A helical minibinder against the phosphohistidine phosphatase SixA

The binder covered a surface of enterobacterial SixA built largely from loops, with contributions from a strand and nearby helices. Acidic and basic side chains lay there among nonpolar patches.

Target sequence: MQVFIMRHGEAALEAASDSIRPLTTRGHDESVCMASWLQTQSCKIEKVLVSPYLRAQQTLAAVREGLALPENVEVMPELTPGGDPAMVGCYLEALAKTGVGSVLVISHLPLVGYLVSELCPEEAPPMFATSAIAGVSFDISTERGVFDWQVGPAQVLAKV

Starting binder, 63 residues: MSEEERRFILFMLEMLEPAKNIATDLRFWLRDKGETETAEAIKKLVDILMERIKFLKEKLAKQ

Predicted structure:
Amino acid sequence: MQVFIMRHGEAALEAASDSIRPLTTRGHDESVCMASWLQTQSCKIEKVLVSPYLRAQQTLAAVREGLALPENVEVMPELTPGGDPAMVGCYLEALAKTGVGSVLVISHLPLVGYLVSELCPEEAPPMFATSAIAGVSFDISTERGVFDWQVGPAQVLAKV
Amino acid sequence: MSEEERRFILFMLEMLEPAKNIATDLRFWLRDKGETETAEAIKKLVDILMERIKFLKEKLAKQ
């Protein structure tokens, strides 16, 4: 199973609460850019897991502008910043066993880094820029992931 | 400005923007955990980072 782990885009500096902090224009545009880049990688996303936080929901909406995504979207409270990476890892393993071939996960620091380490036991949690995506190949037979790559907006935009 | 100066400004922004975004998320998470004094200290750091980022972006725009 391919797992694409994405941190939400840049969000506003101020809001009434963290859960309703919206994307900036830059956060939206960078997320569209990352989606377009992911499109060039011949990715087919079969399921989306997304945090209930507004900036994650808006990141998903921005990704749909540059990449075809399925209607199979699940809002997961476990993907909030304080979520349990072991629970998310177990759920991803269960999806792999049901025959899901690829999943896009949209979440926050620190969870996105700990999720990479949860799937890939030999990896320290990598840092994520906003809108950055990590690619993980999860093998059902070994129950282990390989951390294949990580790309952020700085790398994608520098190619111009 | 020179091409070298432009590349150096772009490098600084590449480092400062992620730092600002991490600090902003941390500020709000600390507030949610009741760590109010630390959250306010991090907000001052965010304000400093934003001022510097804004200055550098304006410098690029005026070339």

The binder's first helix made most of the contacts, along a stretch of the target running from Arg7 to Arg26, while its second helix touched target Leu13. Each mutant was made from the baseline, the best design up to that point, and compared with it. All structures and effects on binding were computed from models of the complex, and none was measured.

1. In the K20R/I22D/T36H mutant, the predicted interaction with the target was strengthened. Binder Arg20 kept the lysine's salt bridge to target Glu10 and also lay against Leu13. At binder position 22, nonpolar contact with target Met127 gave way to a salt bridge with Arg7, while position 36 stayed clear of the interface. Either new contact could have helped. This mutant became the baseline.

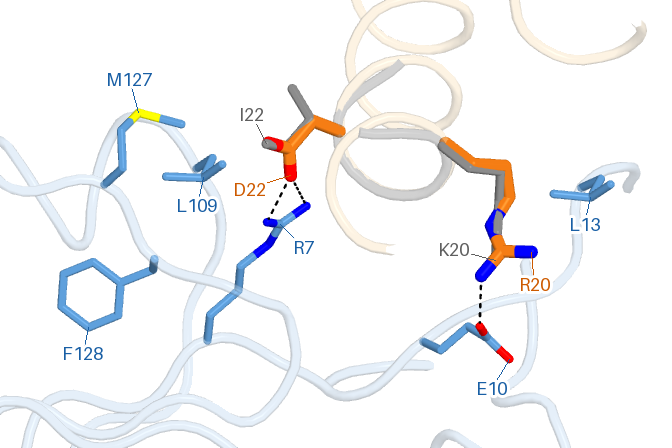
I22D and K20R near target Arg7, Glu10, Leu13 and Met127, with old side chains gray, new ones orange and target residues blue. Dashes in these pictures mark polar contacts in a single prediction; only those that persist from model to model count as bonds in the text.

2. Next to the baseline, E14V/E17Q/K57F was predicted to bind far worse. Binder Glu14 had grazed target Ala154, Glu17 had paired with target Arg26, and Lys57 had sat near that same arginine. All these charges were removed together, and with no reliable pose for the mutant, the loss could not be assigned.

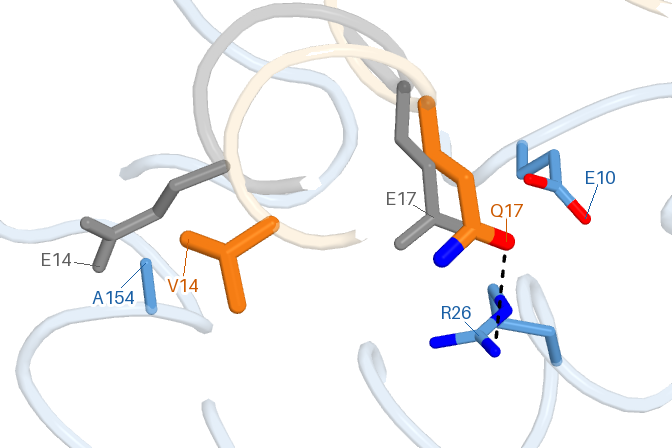
E17Q and E14V with target Glu10, Arg26 and Ala154.

3. The computed outcome of D22W/D32R was a large loss of binding. Tryptophan could not sustain binder Asp22's salt bridge to target Arg7. Arginine at binder position 32 might have complemented target Asp18, but the complex was too uncertain to show whether it did.

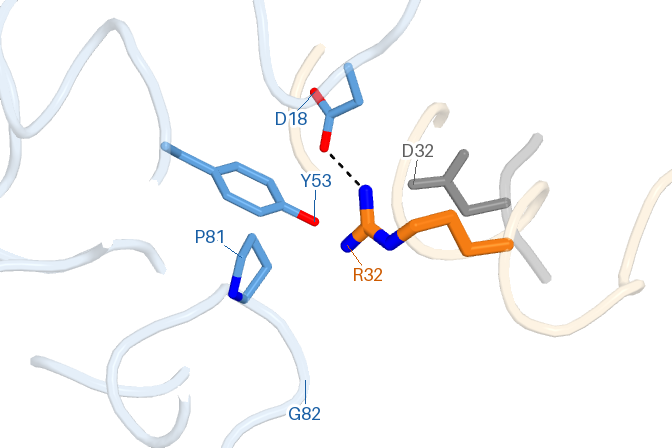
D32R with target Asp18, Tyr53, Pro81 and Gly82.

4. E14Q/E17L/F28L was expected to bind far less avidly than the baseline, and no dependable pose emerged. Binder Phe28 had rested against target Leu13, Glu14, Ser17, Asp18 and Arg21, a surface that leucine probably could not cover as fully. The mutant also lacked the glutamates that had faced target Ala154 and Arg26.

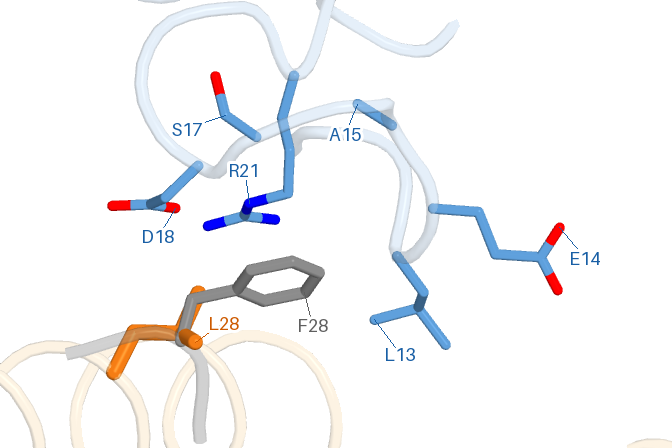
F28L with target Leu13, Glu14, Ser17, Asp18 and Arg21.

5. For D32E, modelled binding was on par with that of the baseline. The longer binder side chain formed a hydrogen bond with target Tyr53 but remained near the like-charged Asp18. The added bond brought no evident benefit, and Asp32 was retained.

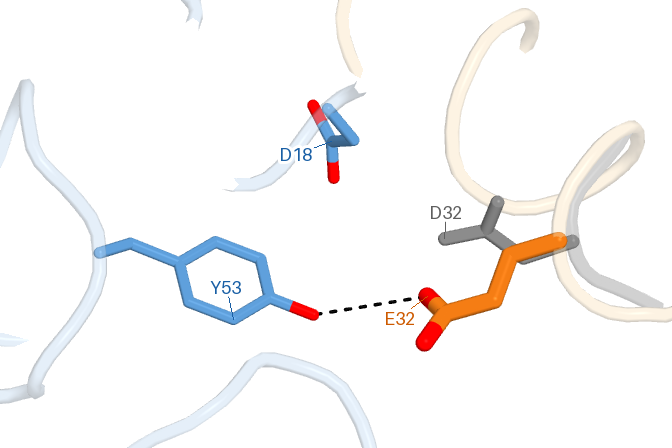
D32E with target Asp18 and Tyr53.

6. In simulations of the complex, E17T/N21K/R27Q was predicted to bind far less favorably than the baseline. Binder Glu17 had paired with target Arg26, and binder Asn21 had hydrogen-bonded to target Thr130. Binder Arg27 had engaged the backbone of target Leu13 and the carboxylate of target Glu14. Disturbing this polar network plausibly cost the fit, though the mutant's placement was unresolved.

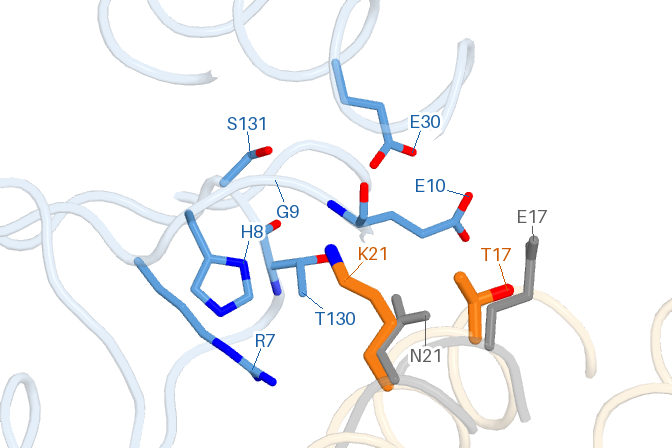
N21K and E17T, laid onto the earlier design's pose, near target Arg7, Glu10, Glu30 and Thr130.

7. With P18N, the predicted interaction was greatly strengthened. The binder's proline had made no lasting contact, and the asparagine only brushed target Ala129, although binder Lys57 was also no longer close to target Arg26. These shifts seemed small for such a gain. Proline lacks the amide hydrogen needed for helical hydrogen bonding, so its removal may have regularized the main binding helix. This mutant became the baseline.

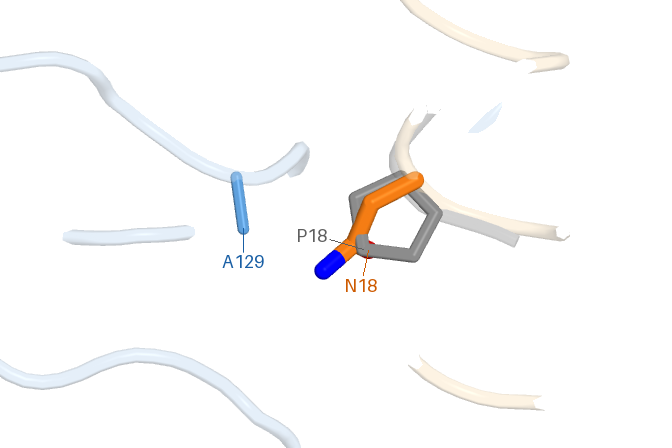
P18N beside target Ala129.

8. Relative to the new baseline, N18D/D25G/F28L was predicted to bind far worse. Binder Asp25 had formed salt bridges with target Arg7 and Arg21 and a hydrogen bond with His8. Glycine offered none of these and tends to loosen helices. The Phe28 ring was also gone and a charge had entered near target Ala129, so no single cause could be named, and the pose itself was doubtful.

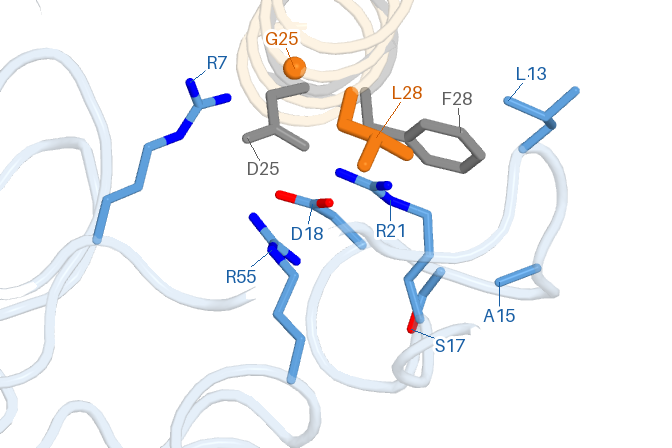
F28L and D25G, laid onto the earlier design's pose, near target Arg7, Leu13, Asp18 and Arg21.

9. D25E/F28Y resulted in a computed loss of binding. Binder Glu25 kept the aspartate's partners. Binder Tyr28 hydrogen-bonded to the target backbone at Leu13 and Ala15 but gave up the packing against target Leu13 and Glu14, and binder Asn21 lost its bond to target Thr130. The larger side chains may have nudged the helix out of position.

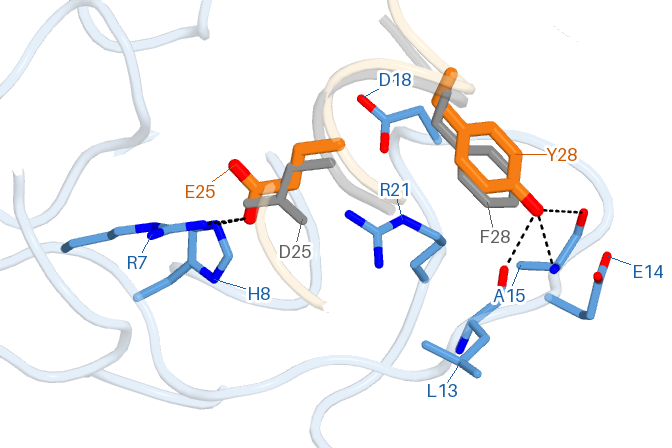
D25E and F28Y with target Arg7, His8, Leu13, Ala15 and Arg21.

10. T24E was expected to bind much less avidly than the baseline. Both binder side chains touched target Leu13, so the contacts did not explain the drop. A longer, charged group was probably hard to accommodate against the leucine, especially with target Glu14 nearby.

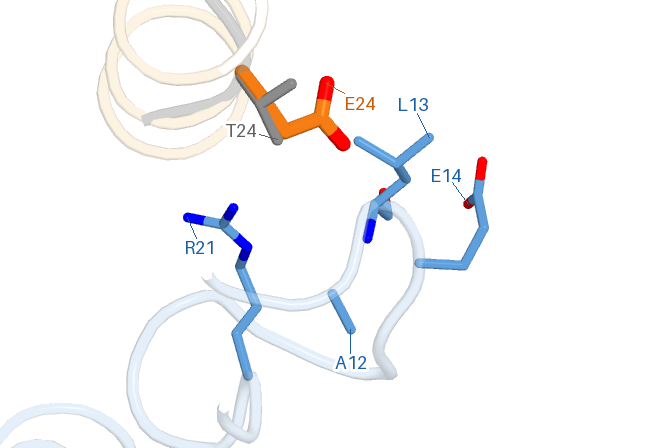
T24E with target Ala12, Leu13, Glu14 and Arg21.

11. The modelled binding of E4T was about equal to that of the baseline. Neither glutamate nor threonine at this position, near the binder's amino terminus, made steady contact with the target. The replacement was not kept.

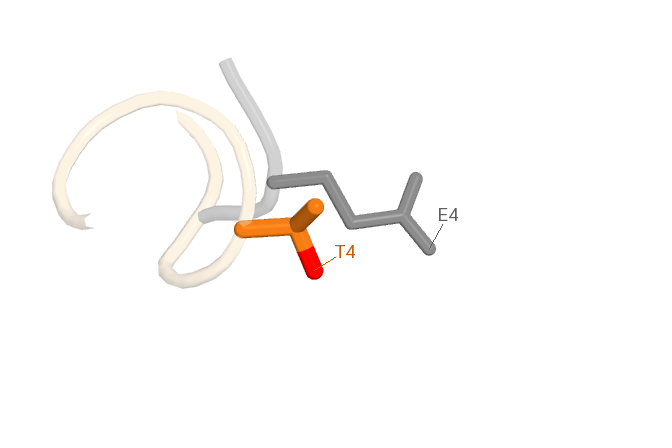
E4T, with no target residue close enough to be drawn.

12. In simulations, E17R/N21L/M50I was predicted to bind less favorably than the baseline. Binder Arg17 formed salt bridges with target Glu10 and Glu30 while lying against the like-charged Arg26, and binder Ile50 touched target Leu13 as methionine had. Binder Leu21 kept the packing on target Glu10 and Thr130 but could not hydrogen-bond to the threonine, and binder Arg27 lost its bond to the target backbone. The missing hydrogen bonds may have outweighed the new ion pairs.

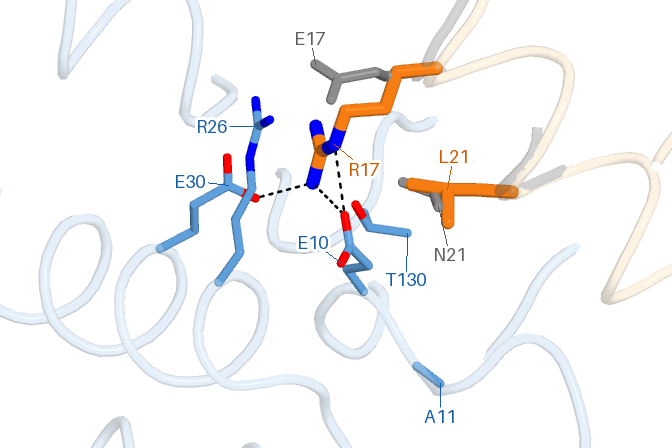
N21L and E17R with target Glu10, Arg26, Glu30 and Thr130.

13. In E17R/M50Q, the predicted interaction was strengthened. Binder Arg17 still lay against target Arg26, though like charges now replaced the salt bridge, while binder Arg20 was no longer near that arginine. Binder Gln50 preserved the contact with target Leu13. The contacts offered no clear explanation, but the result suggested that mutant 12 had suffered from N21L or M50I rather than from E17R. This mutant became the baseline.

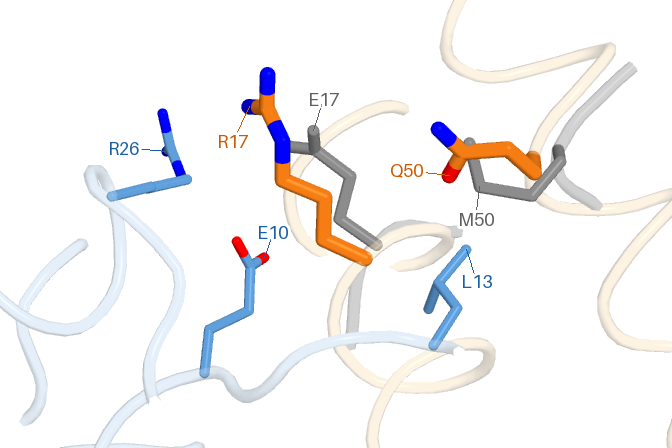
E17R and M50Q with target Glu10, Leu13 and Arg26.

14. Against this baseline, R17K/D22F was predicted to bind far worse. Binder Phe22 exchanged the salt bridge to target Arg7 for nonpolar contact with Leu109 and Met127. Binder Lys17 stayed near target Arg26 without packing against it, and binder Lys57 approached the same positive charge. Binder Asn21 and Trp29 also lost packing on target Glu10 and Pro110, respectively, suggesting a wider disturbance.

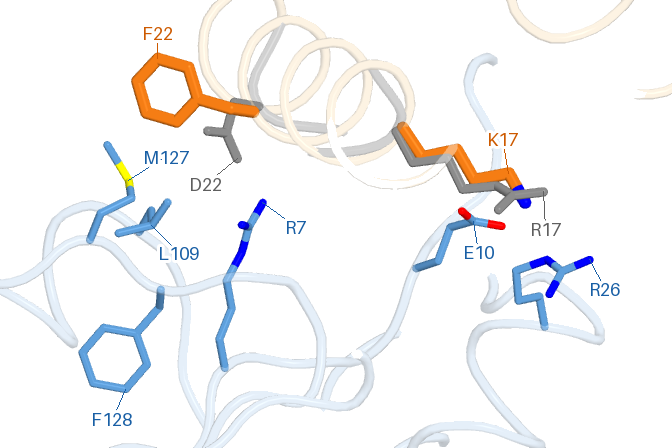
D22F and R17K with target Arg7, Arg26, Leu109 and Met127.

15. The computed effect of R20K/F28Y was a loss of binding. Binder Lys20 kept the arginine's contacts with target Glu10 and Leu13. Binder Tyr28 hydrogen-bonded to target Glu14 and the Ala15 backbone but, as in mutant 9, ceased to pack against target Leu13 and Glu14. This recurrence cast suspicion on the added hydroxyl, although F28Y was never tested alone.

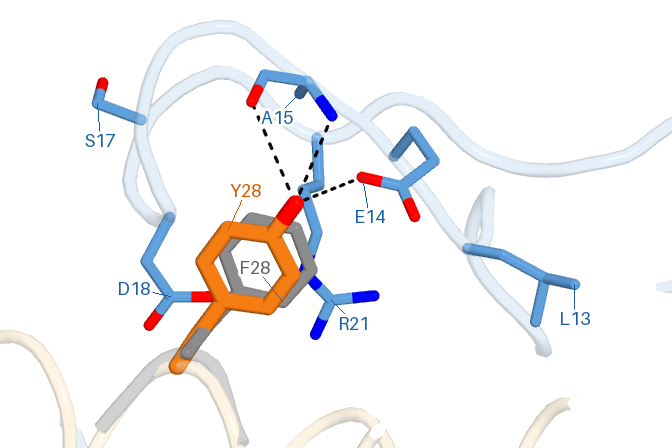
F28Y with target Leu13, Glu14, Ala15, Asp18 and Arg21.

16. R17W/D22L was expected to bind less avidly than the baseline. Binder Trp17 lay against target Arg26 without charge repulsion, but binder Leu22 lost the salt bridge and only skimmed target Arg7 and Leu109. Binder Asn21 switched its hydrogen bond from target Thr130 to Glu10, and binder Asp25 lost its bond to target His8. The carboxylate at position 22 may have helped organize these neighbors.

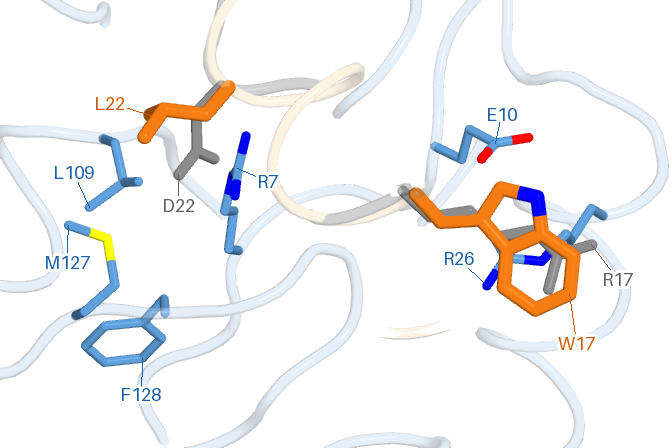
D22L and R17W with target Arg7, Arg26, Leu109 and Met127.

17. For N21V/T24A/D25S, modelled binding was far weaker than that of the baseline, and the complex could not be placed with confidence. These binder replacements removed the amide that bonded to target Thr130, shortened the side chain against Leu13 and eliminated the charge facing Arg7 and Arg21. Their separate costs remained unknown.

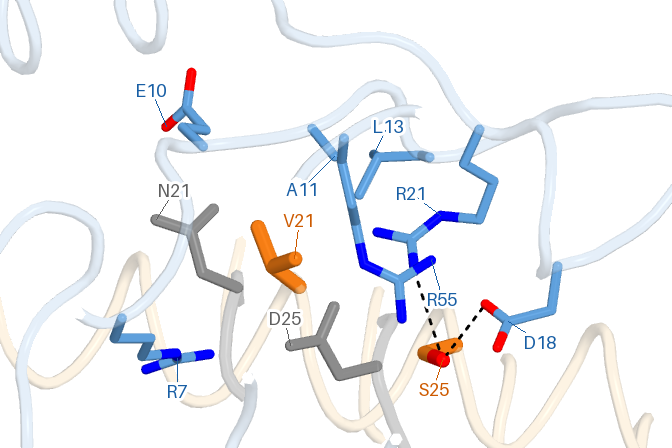
N21V and D25S with target Arg7, Glu10, Leu13 and Arg21.

18. In simulations, R20H/N21T/D22L was computed to bind far less favorably than the baseline. Binder His20 and Leu22 lacked the salt bridges to target Glu10 and Arg7, with Leu22 resting on Leu109 and Met127 instead. Binder Thr21 hydrogen-bonded to target Arg7 in place of Thr130. Binder Trp29 left target Pro110, and the second helix withdrew from Leu13. New polar contacts from binder Glu14 and Arg17 apparently did not compensate.

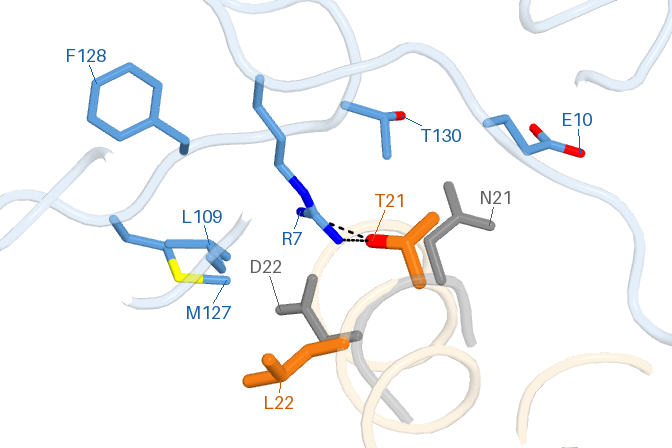
N21T and D22L with target Arg7, Leu109, Met127 and Thr130.

19. With N21T alone, the predicted interaction was weakened. Binder Thr21 still touched target Thr130 but lost the asparagine's hydrogen bond to it and its packing on Glu10. Several outlying contacts also lapsed, including those of binder Arg27 and Phe28 with target Leu13. The amide's reach probably helped seat the helix.

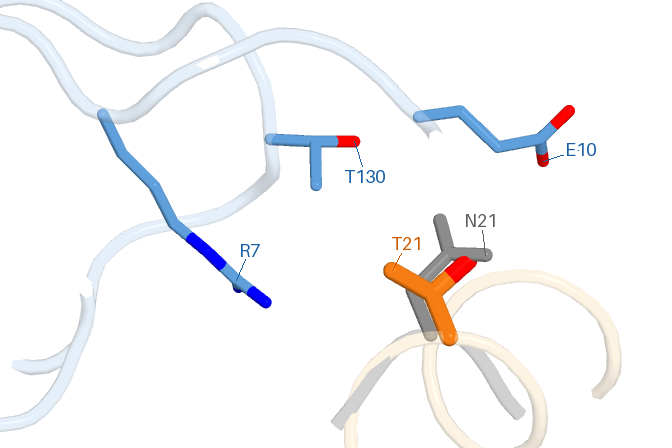
N21T with target Arg7, Glu10 and Thr130.

The best design was mutant 13, which carried E17R/P18N/K20R/I22D/T36H/M50Q. Its interface was modelled with confidence, and it was predicted to bind far better than the starting binder.

Final binder: MSEEERRFILFMLEMLRNARNDATDLRFWLRDKGEHETAEAIKKLVDILQERIKFLKEKLAKQ

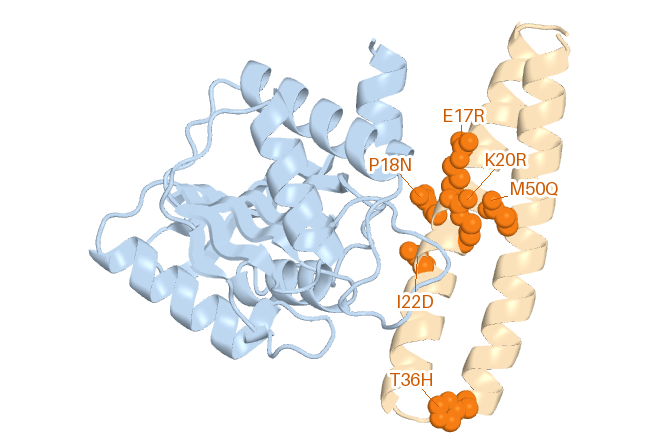
The whole final complex, with the target pale blue, the binder pale orange and the side chains that differ from the start as orange spheres.

The predictions favored a first helix free of proline at binder position 18, presenting aspartates at 22 and 25 toward target Arg7, with Asp25 also reaching His8 and Arg21. They favored asparagine at binder position 21 against target Thr130, and arginines at 20 and 27 opposite target Glu10 and Glu14. Around target Leu13, the preferred binder residues were a compact, uncharged threonine at 24 and phenylalanine at 28, supported by Val46 and Gln50. Binder Trp29 covered target Pro81 and Pro110, and Arg17 was accommodated against target Arg26 despite their shared charge.

The clearest replacements to avoid were T24E and N21T, each predicted to weaken binding on its own. Nonpolar residues in place of binder Asp22, any replacement of Asp25, and leucine or tyrosine at 28 were also disfavored, though only in combination with other changes. Throughout, added hydrogen bonds or salt bridges did not ensure better predicted binding when the central contacts were disturbed.